The target is thioredoxin H5 from Arabidopsis thaliana: AGEGEVIACHTLEVWNEKVKDANESKKLIVIDFTASWCPPCRFIAPVFAEMAKKFTNVVFFKIDVDELQAVAQEFKVEAMPTFVFMKEGNIIDRVVGAAKDEINEKLMKHGGLVASA

The starting antibody Fv, numbered sequentially along each chain (H: heavy, L: light, target residues unprefixed): VH: QVQLQQSGPRLVRPSQTLSLTCAISGDSISTSKVFWSWIRQSPSRGLEWLGRTYYFSSWKNDYAVSVKSRITVNPDTSRNQFTLQLNSVTPEDTALYYCARMGSKKDDGYFAFDYWGQGTLVTVSS VL: QSALTQPASVSGSPGQSITISCTGTSSDVILLDGASWYQQHPDKAPKVLLYEVSKRPSGVSSRFSGSKSGNTASLTISGLQAEDQADYHCSSFTLSYEVVFGGGTKLTVL

Here is the predicted structure of the unmutated complex.
């Protein structure tokens, strides 16, 4: 279960486990770096959840930057929200800001096939 | 009752640094999920947001692209105030400067500037 | 410059309703779900009237209402009164949470 869901990682232990499994699966990973004090983050969150239902062969994560500051630093997150695209442990793209069309374009570019209209 | 009181010089020479202070009463500068901003107003450009400082686990700043290379907004927790420094000013920086609070996420002005300072007209001239 | 466009001026008579528009100049980067409106009398700081499109802070008259359609937010003032004569500013934010203001609208009450 988790197909079509955004996986919220609240602890470093859960993050390390989940990101390891996702990288080993060789699926595209997209990570929403978010914050509770960030209004664009709030407005994009339901859109991101709908994308997860649409791109079921992509692993969708959500990380609160104040909960997991070290992870946000590792990914060099400097503005909110930031979406990082990763495959097999390598960062391959990112989107800064709540730019839904750009996020969708990158999902299609890197994730491909299972998107449906 | 939250009040914002501004102070600072009203005349600044070109190429110098414009410095203003905003003192806060009725709230703490360290209040989580509250943003402390500088906004200026001129006849030609209207209201223009310059930047903010805020505390959420650590002190953070965001600056408008138009001034990003010249601006610093500093919190001063010991005096419960924050400052604007705008470097290398030109006459185009002549404006009425406001400090303002963007409220909490509760019903009292979330996503809006609910308290403003009185304004400081700064003239940049030789 | 301003990513939000407002009419420069509007006018109305006491008792009438007027609407002030605030349009994103491009649909690419402005989140009007966060739109706010400010009233500014001469020589005074702005005062918030609405936030999140249509929500009113405590103490703001129900004569002020707001809406959004497409890429335009609107402020409606019903039952115009002489004290409504002021400048009105809209504001919202970019997708990366920078704040933007419209150019302002001068309301004249005849």
């Amino acid at each position: 279960a988790g197909e079509g869901e955004v996986i919220a990682c609240h602890t470093l232990e859960v993050w390390n486990e989940k990101v390891k499994d996702a990288n080993e699966s060789k699926k595209l990973i997209v990570i929403d770096f978010t914050a509770s004090w960030c209004p664009p983050c709030r407005f994009i969150a339901p859109v991101f959840a709908e994308m997860a239902k649409k791109f079921t062969n992509v692993v969708f994560f959500k990380i609160d930057v104040d909960e997991l500051q070290a992870v946000a630093q590792e990914f060099k997150v400097e503005a909110m929200p930031t979406f990082v695209f990763m495959k097999e442990g390598n960062i391959i793209d990112r989107v800064v800001g709540a730019a839904k069309d750009e996020i969708n374009e990158k999902l299609m570019k890197h994730g491909g096939l299972v998107a449906s209209a | 009752q939250v009040q914002l009181q501004q102070s600072g010089p009203r005349l600044v020479r070109p190429s110098q640094t414009l410095s203003l202070t905003c003192a806060i009463s009725g709230d703490s500068i360290s209040t989580s999920k509250v943003f402390w901003s500088w906004i200026r107003q001129s006849p030609s450009r209207g209201l223009e947001w310059l930047g903010r400082t805020y505390y959420f686990s650590s002190w953070k700043n965001d600056y408008a692209v138009s001034v990003k290379s010249r601006i610093t907004v500093n919190p001063d927790t010991s005096r419960n105030q924050f400052t604007l420094q705008l470097n290398s000013v030109t006459p185009e920086d002549t404006a009425l400067y406001y400090c303002a609070r963007m409220g909490s996420k509760k019903d009292d002005g979330y996503f809006a500037f609910d308290y403003w300072g009185q304004g400081t007209l700064v003239t940049v001239s030789s | 410059q301003s990513a939000l466009t407002q009419p420069a001026s509007v006018s109305g008579s006491p008792g009438q309703s007027i609407t002030i528009s605030c349009t994103g100049t491009s649909s690419d980067v402005i989140l009007l779900d966060g739109a706010s409106w400010y009233q500014q009398h001469p020589d005074k700081a702005p005062k918030v009237l609405l936030y999140e499109v249509s929500k009113r802070p405590s103490g703001v008259s129900s004569r002020f209402s707001g809406s959004k359609s497409g890429n335009t937010a609107s402020l409606t003032i019903s039952g115009l009164q002489a004290e409504d004569q002021a400048d009105y500013h809209c504001s919202s934010f970019t997708l990366s949470y920078e704040v933007v203001f419209g150019g302002g609208t001068k309301l004249t009450v005849l």

All structures and binding effects here are model predictions, and experiments might show otherwise.

The first mutant is L:F93→I + L:Y97→T. Both original rings lie against P39, and L:Y97 also touches P40. With this pair, the binder is predicted to hold the target far less avidly, so the start remains the running best. The mutant cannot be placed reliably on the target, which leaves no contacts to interpret. Removing both rings may leave the prolines poorly covered.

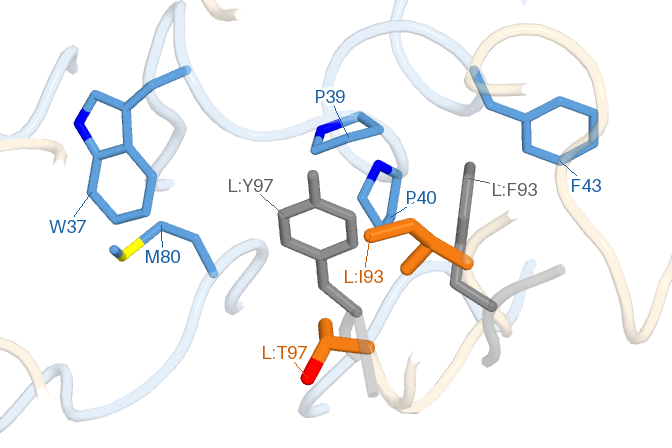
L:F93→I + L:Y97→T near P39 and P40, with old side chains gray, new ones orange and target residues blue. The close-ups each come from a single predicted structure, whose polar contacts are dashed; the text counts only contacts that most of the models share.

Now take L:Y97→N alone, replacing the tyrosine that touches P39 and P40. This substitution probably improves binding, by the prediction, and enters the running best. Asparagine keeps only the P40 contact. A ring is apparently unnecessary here, though the contacts do not explain the gain.

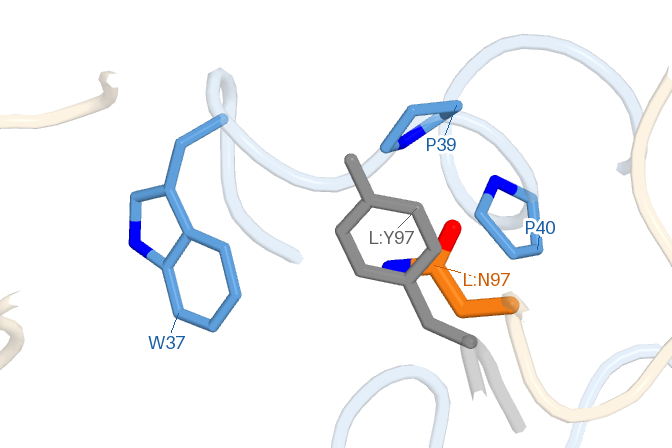
L:Y97→N beside W37, P39 and P40.

In H:F111→L + L:D33→S, the original phenylalanine spans W37, P39 and R42, while the aspartate rests against F43. Predicted affinity is compromised, and the pair is dropped. Leucine reaches only P39, and serine has no lasting contact. New interactions elsewhere, including a salt bridge from H:K33 to D66, seem not to repay the lost packing, but either substitution could be responsible.

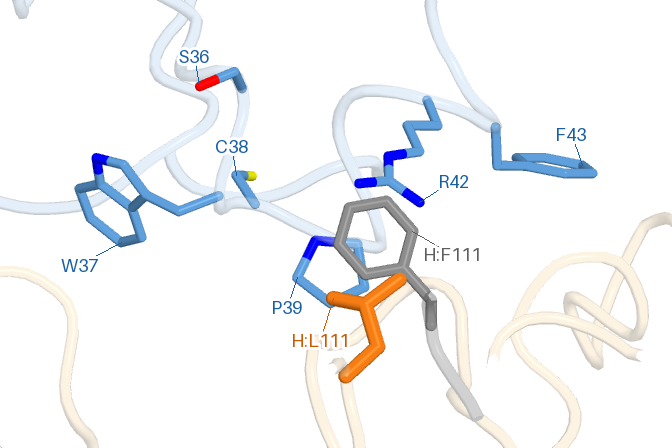
H:F111→L beside W37, P39 and R42.

H:F111→Y adds a hydroxyl to that same ring on W37, P39 and R42. The mutant is modelled as a hit comparable to the running best, so phenylalanine stays. Tyrosine still covers W37 and P39, and trades the R42 contact for a hydrogen bond to the W37 backbone. Gain and loss may cancel.

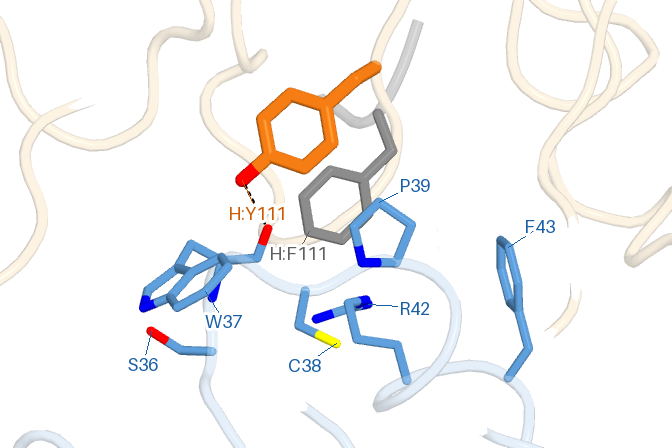
H:F111→Y beside W37, P39 and R42.

H:K33→H replaces a lysine that hydrogen-bonds to S36 and leans on W37. With histidine, the prediction is that the binder may well bind just as before, and lysine is retained. Histidine only grazes S36, which suggests that the lysine's contacts contribute little in this pose.

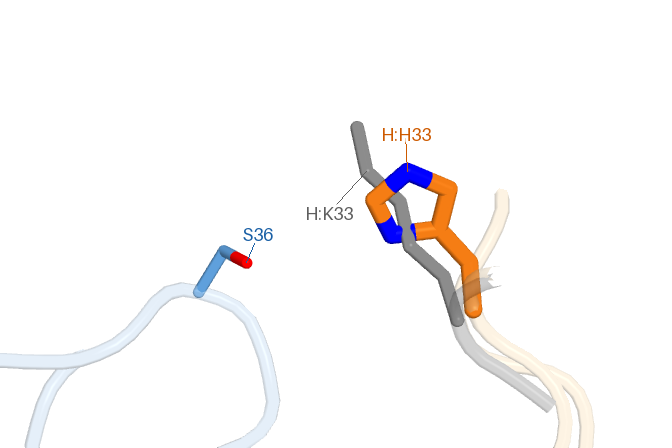
H:K33→H near S36, with the old binder laid onto the new pose.

Consider L:E52→F, where the glutamate forms a salt bridge with R42 and touches F43. The substitution is expected to impair binding and is not kept. Phenylalanine lies against R42, while H:F111 loses its own contact with that arginine. Neutral packing is probably a poor exchange for a complementary charge.

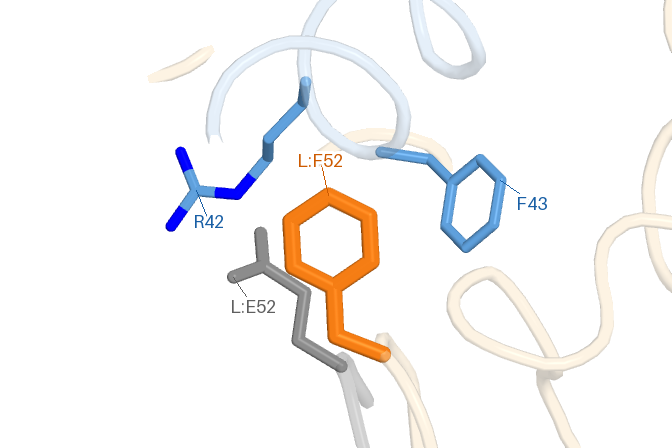
L:E52→F beside R42 and F43.

L:G34→F puts a ring where glycine only brushes F43. Computed affinity is improved, making this mutant the running best. The phenylalanine meets P39 and R42, and the pose shifts. Salt bridges form from H:K33 to D66 and from H:K60 to E78, and H:Y110 hydrogen-bonds to the S36 backbone, while L:D33 leaves F43 and L:L95 leaves A99. The benefit plausibly comes both from a side chain that reaches R42 and from the reseated heavy chain.

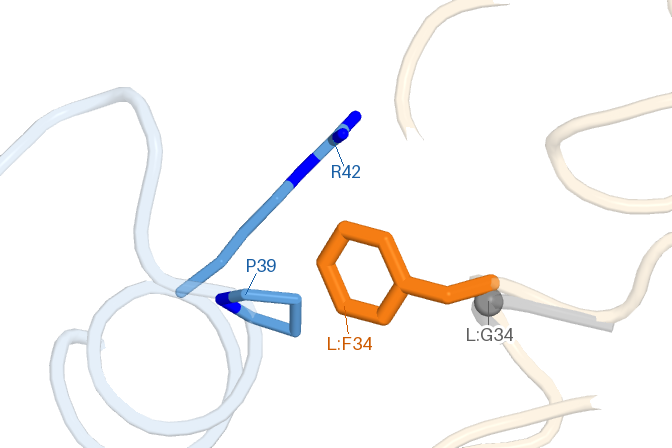
L:G34→F near P39 and R42, with the old binder superimposed on the new pose.

H:K33→Y + L:N97→G changes the lysine that now touches W37 and pairs with D66, along with the asparagine on P40. The predicted result is a weaker hit than the running best, which stands. Tyrosine keeps W37 but cannot form the salt bridge, and glycine scarcely reaches P40. The bonds from H:K60 to E78 and H:Y110 to S36 also disappear. Losing these polar links may explain the decline, though the two substitutions cannot be separated.

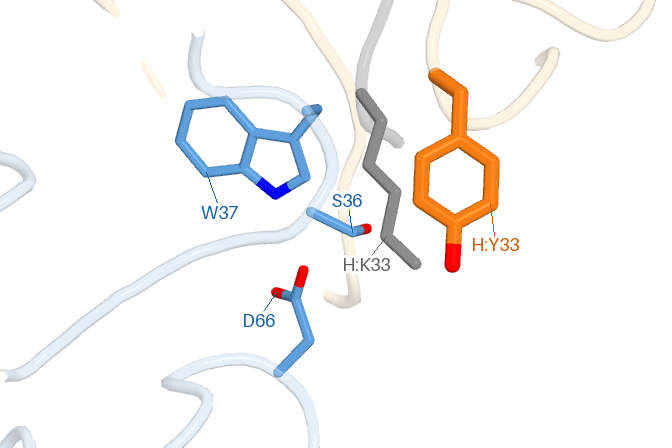
H:K33→Y beside S36, W37 and D66.

In L:V29→F + L:L31→I, the valine touches F43 and the leucine spans P39, P40 and F43. With these substitutions, the binder is expected to bind far less avidly, and neither is carried forward. Phenylalanine finds no stable partner, and isoleucine misses P39. The pose shifts, breaking the heavy chain's polar links to D66, E78 and S36. Side-chain shape in this light-chain loop may therefore govern how the whole Fv sits.

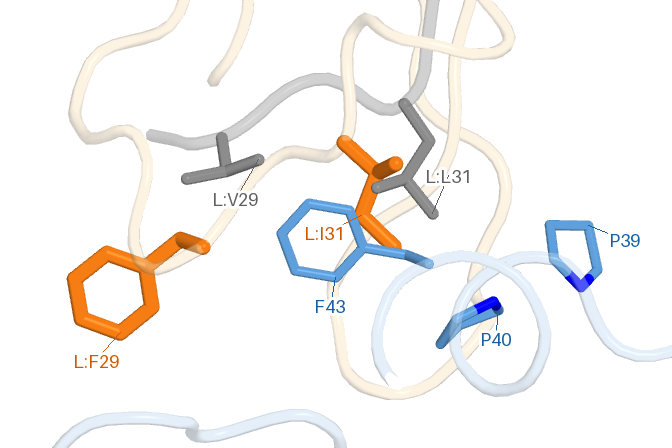
L:V29→F + L:L31→I beside P39, P40 and F43.

H:S57→F + H:Y110→R replaces a serine with no persistent target contact and the tyrosine bonded to the S36 backbone. The pair probably improves binding, as modelled, and both join the running best. H:F57 lies on Q69, A72 and Q73 along a target helix. H:R110 loses the hydrogen bond and sits near the like-charged R42, and H:Y54 leaves W37. The added helix coverage is a plausible source of the gain, but neither substitution is tested alone.

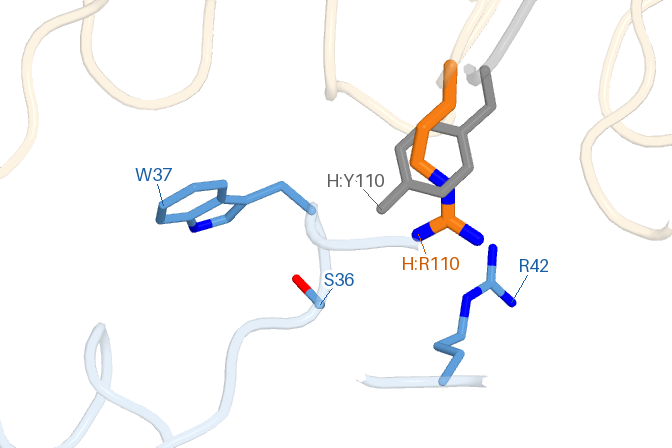
H:Y110→R beside S36, W37 and R42.

L:E52→W returns to the glutamate that pairs with R42. Predicted affinity is compromised, so glutamate stays. Tryptophan rests on R42, H:F56 gains V77, and H:R110 is no longer close to R42. Both aromatic replacements at L:52 fare worse, which points to the salt bridge as the useful feature.

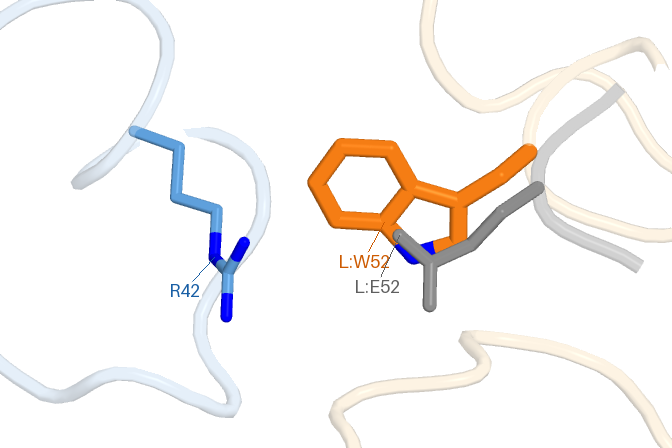
L:E52→W beside R42.

H:F111→Y now appears in the current background, where phenylalanine still touches W37, P39 and R42. It is computed to be a hit comparable to the running best and is not adopted. Tyrosine keeps that packing and hydrogen-bonds to R42 and the S36 backbone. Elsewhere, H:F56 gains V77 and L:V29 loses F43. The new hydrogen bonds may merely repay the cost of taking the hydroxyl out of water.

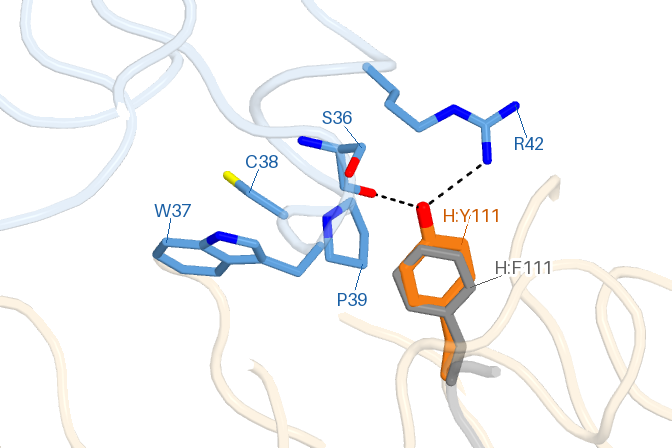
H:F111→Y among S36, W37, P39 and R42.

L:F34→D exchanges the ring on P39 and R42 for a short acid. With aspartate, the modelled binder may well bind just as before, and the running best keeps phenylalanine. Aspartate forms a salt bridge with R42, and H:S104 comes against W37. Charge pairing seems able to stand in for packing here.

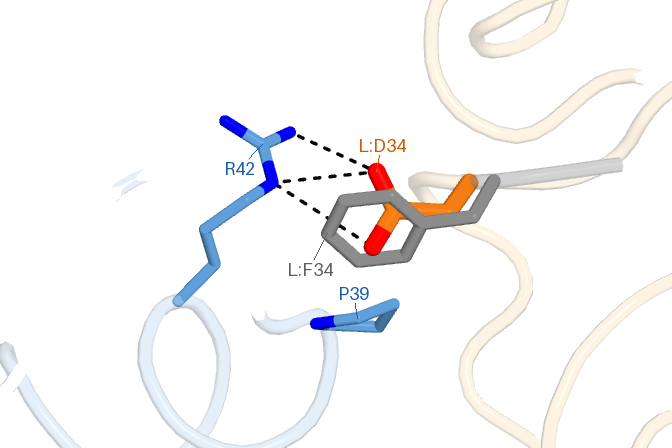
L:F34→D beside P39 and R42.

In H:F57→Q + L:L31→Y, the phenylalanine covers Q69, A72 and Q73, and the leucine covers P39, P40 and F43. The pair is predicted to impair binding severely and is set aside. Glutamine retains only Q73, and tyrosine only F43. H:F111 also loses R42 and L:V29 loses F43, although H:Y54 regains W37. Thinner packing on two separate patches is the likely cause, with each substitution's share unknown.

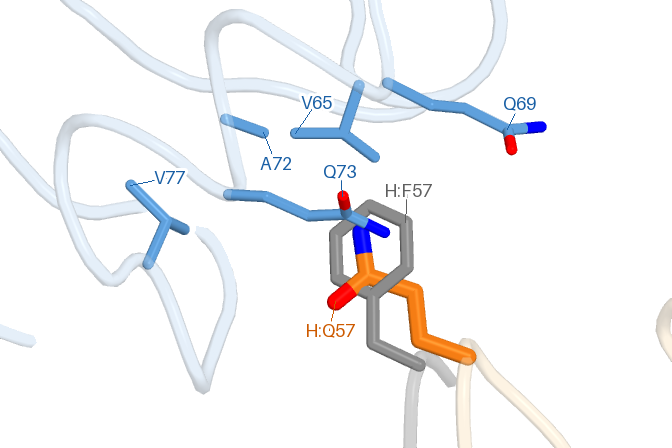
H:F57→Q beside Q69, A72 and Q73.

H:F111→R puts a positive charge in place of the ring on W37, P39 and R42. Predicted affinity is essentially unaltered, and the running best stands. Arginine touches W37 and P39 but not R42, and H:R110 no longer sits close to R42. Its long side chain and flat guanidinium group may supply much of the ring's packing.

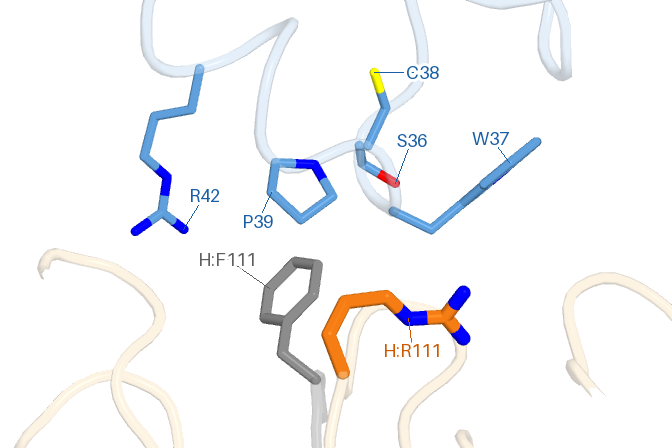
H:F111→R beside W37, P39 and R42.

The best design overall carries L:Y97→N + L:G34→F + H:S57→F + H:Y110→R. It is predicted to bind far better than the start, with moderate confidence in the modelled interface.

Its sequence is: VH: QVQLQQSGPRLVRPSQTLSLTCAISGDSISTSKVFWSWIRQSPSRGLEWLGRTYYFFSWKNDYAVSVKSRITVNPDTSRNQFTLQLNSVTPEDTALYYCARMGSKKDDGRFAFDYWGQGTLVTVSS VL: QSALTQPASVSGSPGQSITISCTGTSSDVILLDFASWYQQHPDKAPKVLLYEVSKRPSGVSSRFSGSKSGNTASLTISGLQAEDQADYHCSSFTLSNEVVFGGGTKLTVL

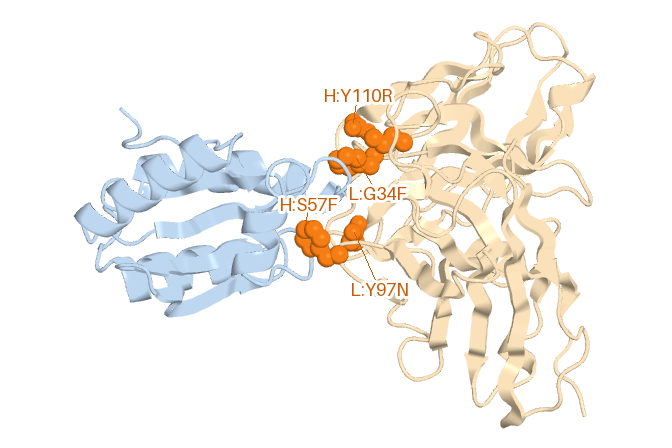
The final complex, with the target pale blue, the binder pale orange and side chains that differ from the start as orange spheres.

Against this target, the predictions favor close, largely nonpolar coverage of W37, P39, P40 and F43. The rings of H:F35, H:F56 and H:F111 meet W37, with H:F56 extending to V65, E78 and M80. H:111 accepts phenylalanine, tyrosine or arginine, all of which reach both W37 and P39. On the light chain, L:V29, L:L31, L:F93 and L:L95 cover the prolines and F43, and asparagine is preferred to tyrosine at L:97. A phenylalanine at H:57 extends the interface onto Q69, A72 and Q73, although the evidence for it comes only from paired substitutions.

Around that core, the predictions favor glutamate at L:52 opposite R42, and either a ring or an acid at L:34 to engage the same arginine. Lysines at H:33 and H:60 pair with D66 and E78 in the best pose. The changes to avoid are aromatics at L:52 and, judging from double mutants, reshaping the L:V29 and L:L31 pair, removing the rings at L:93 and L:97 together, or giving up the broad packing of H:F57 and L:L31.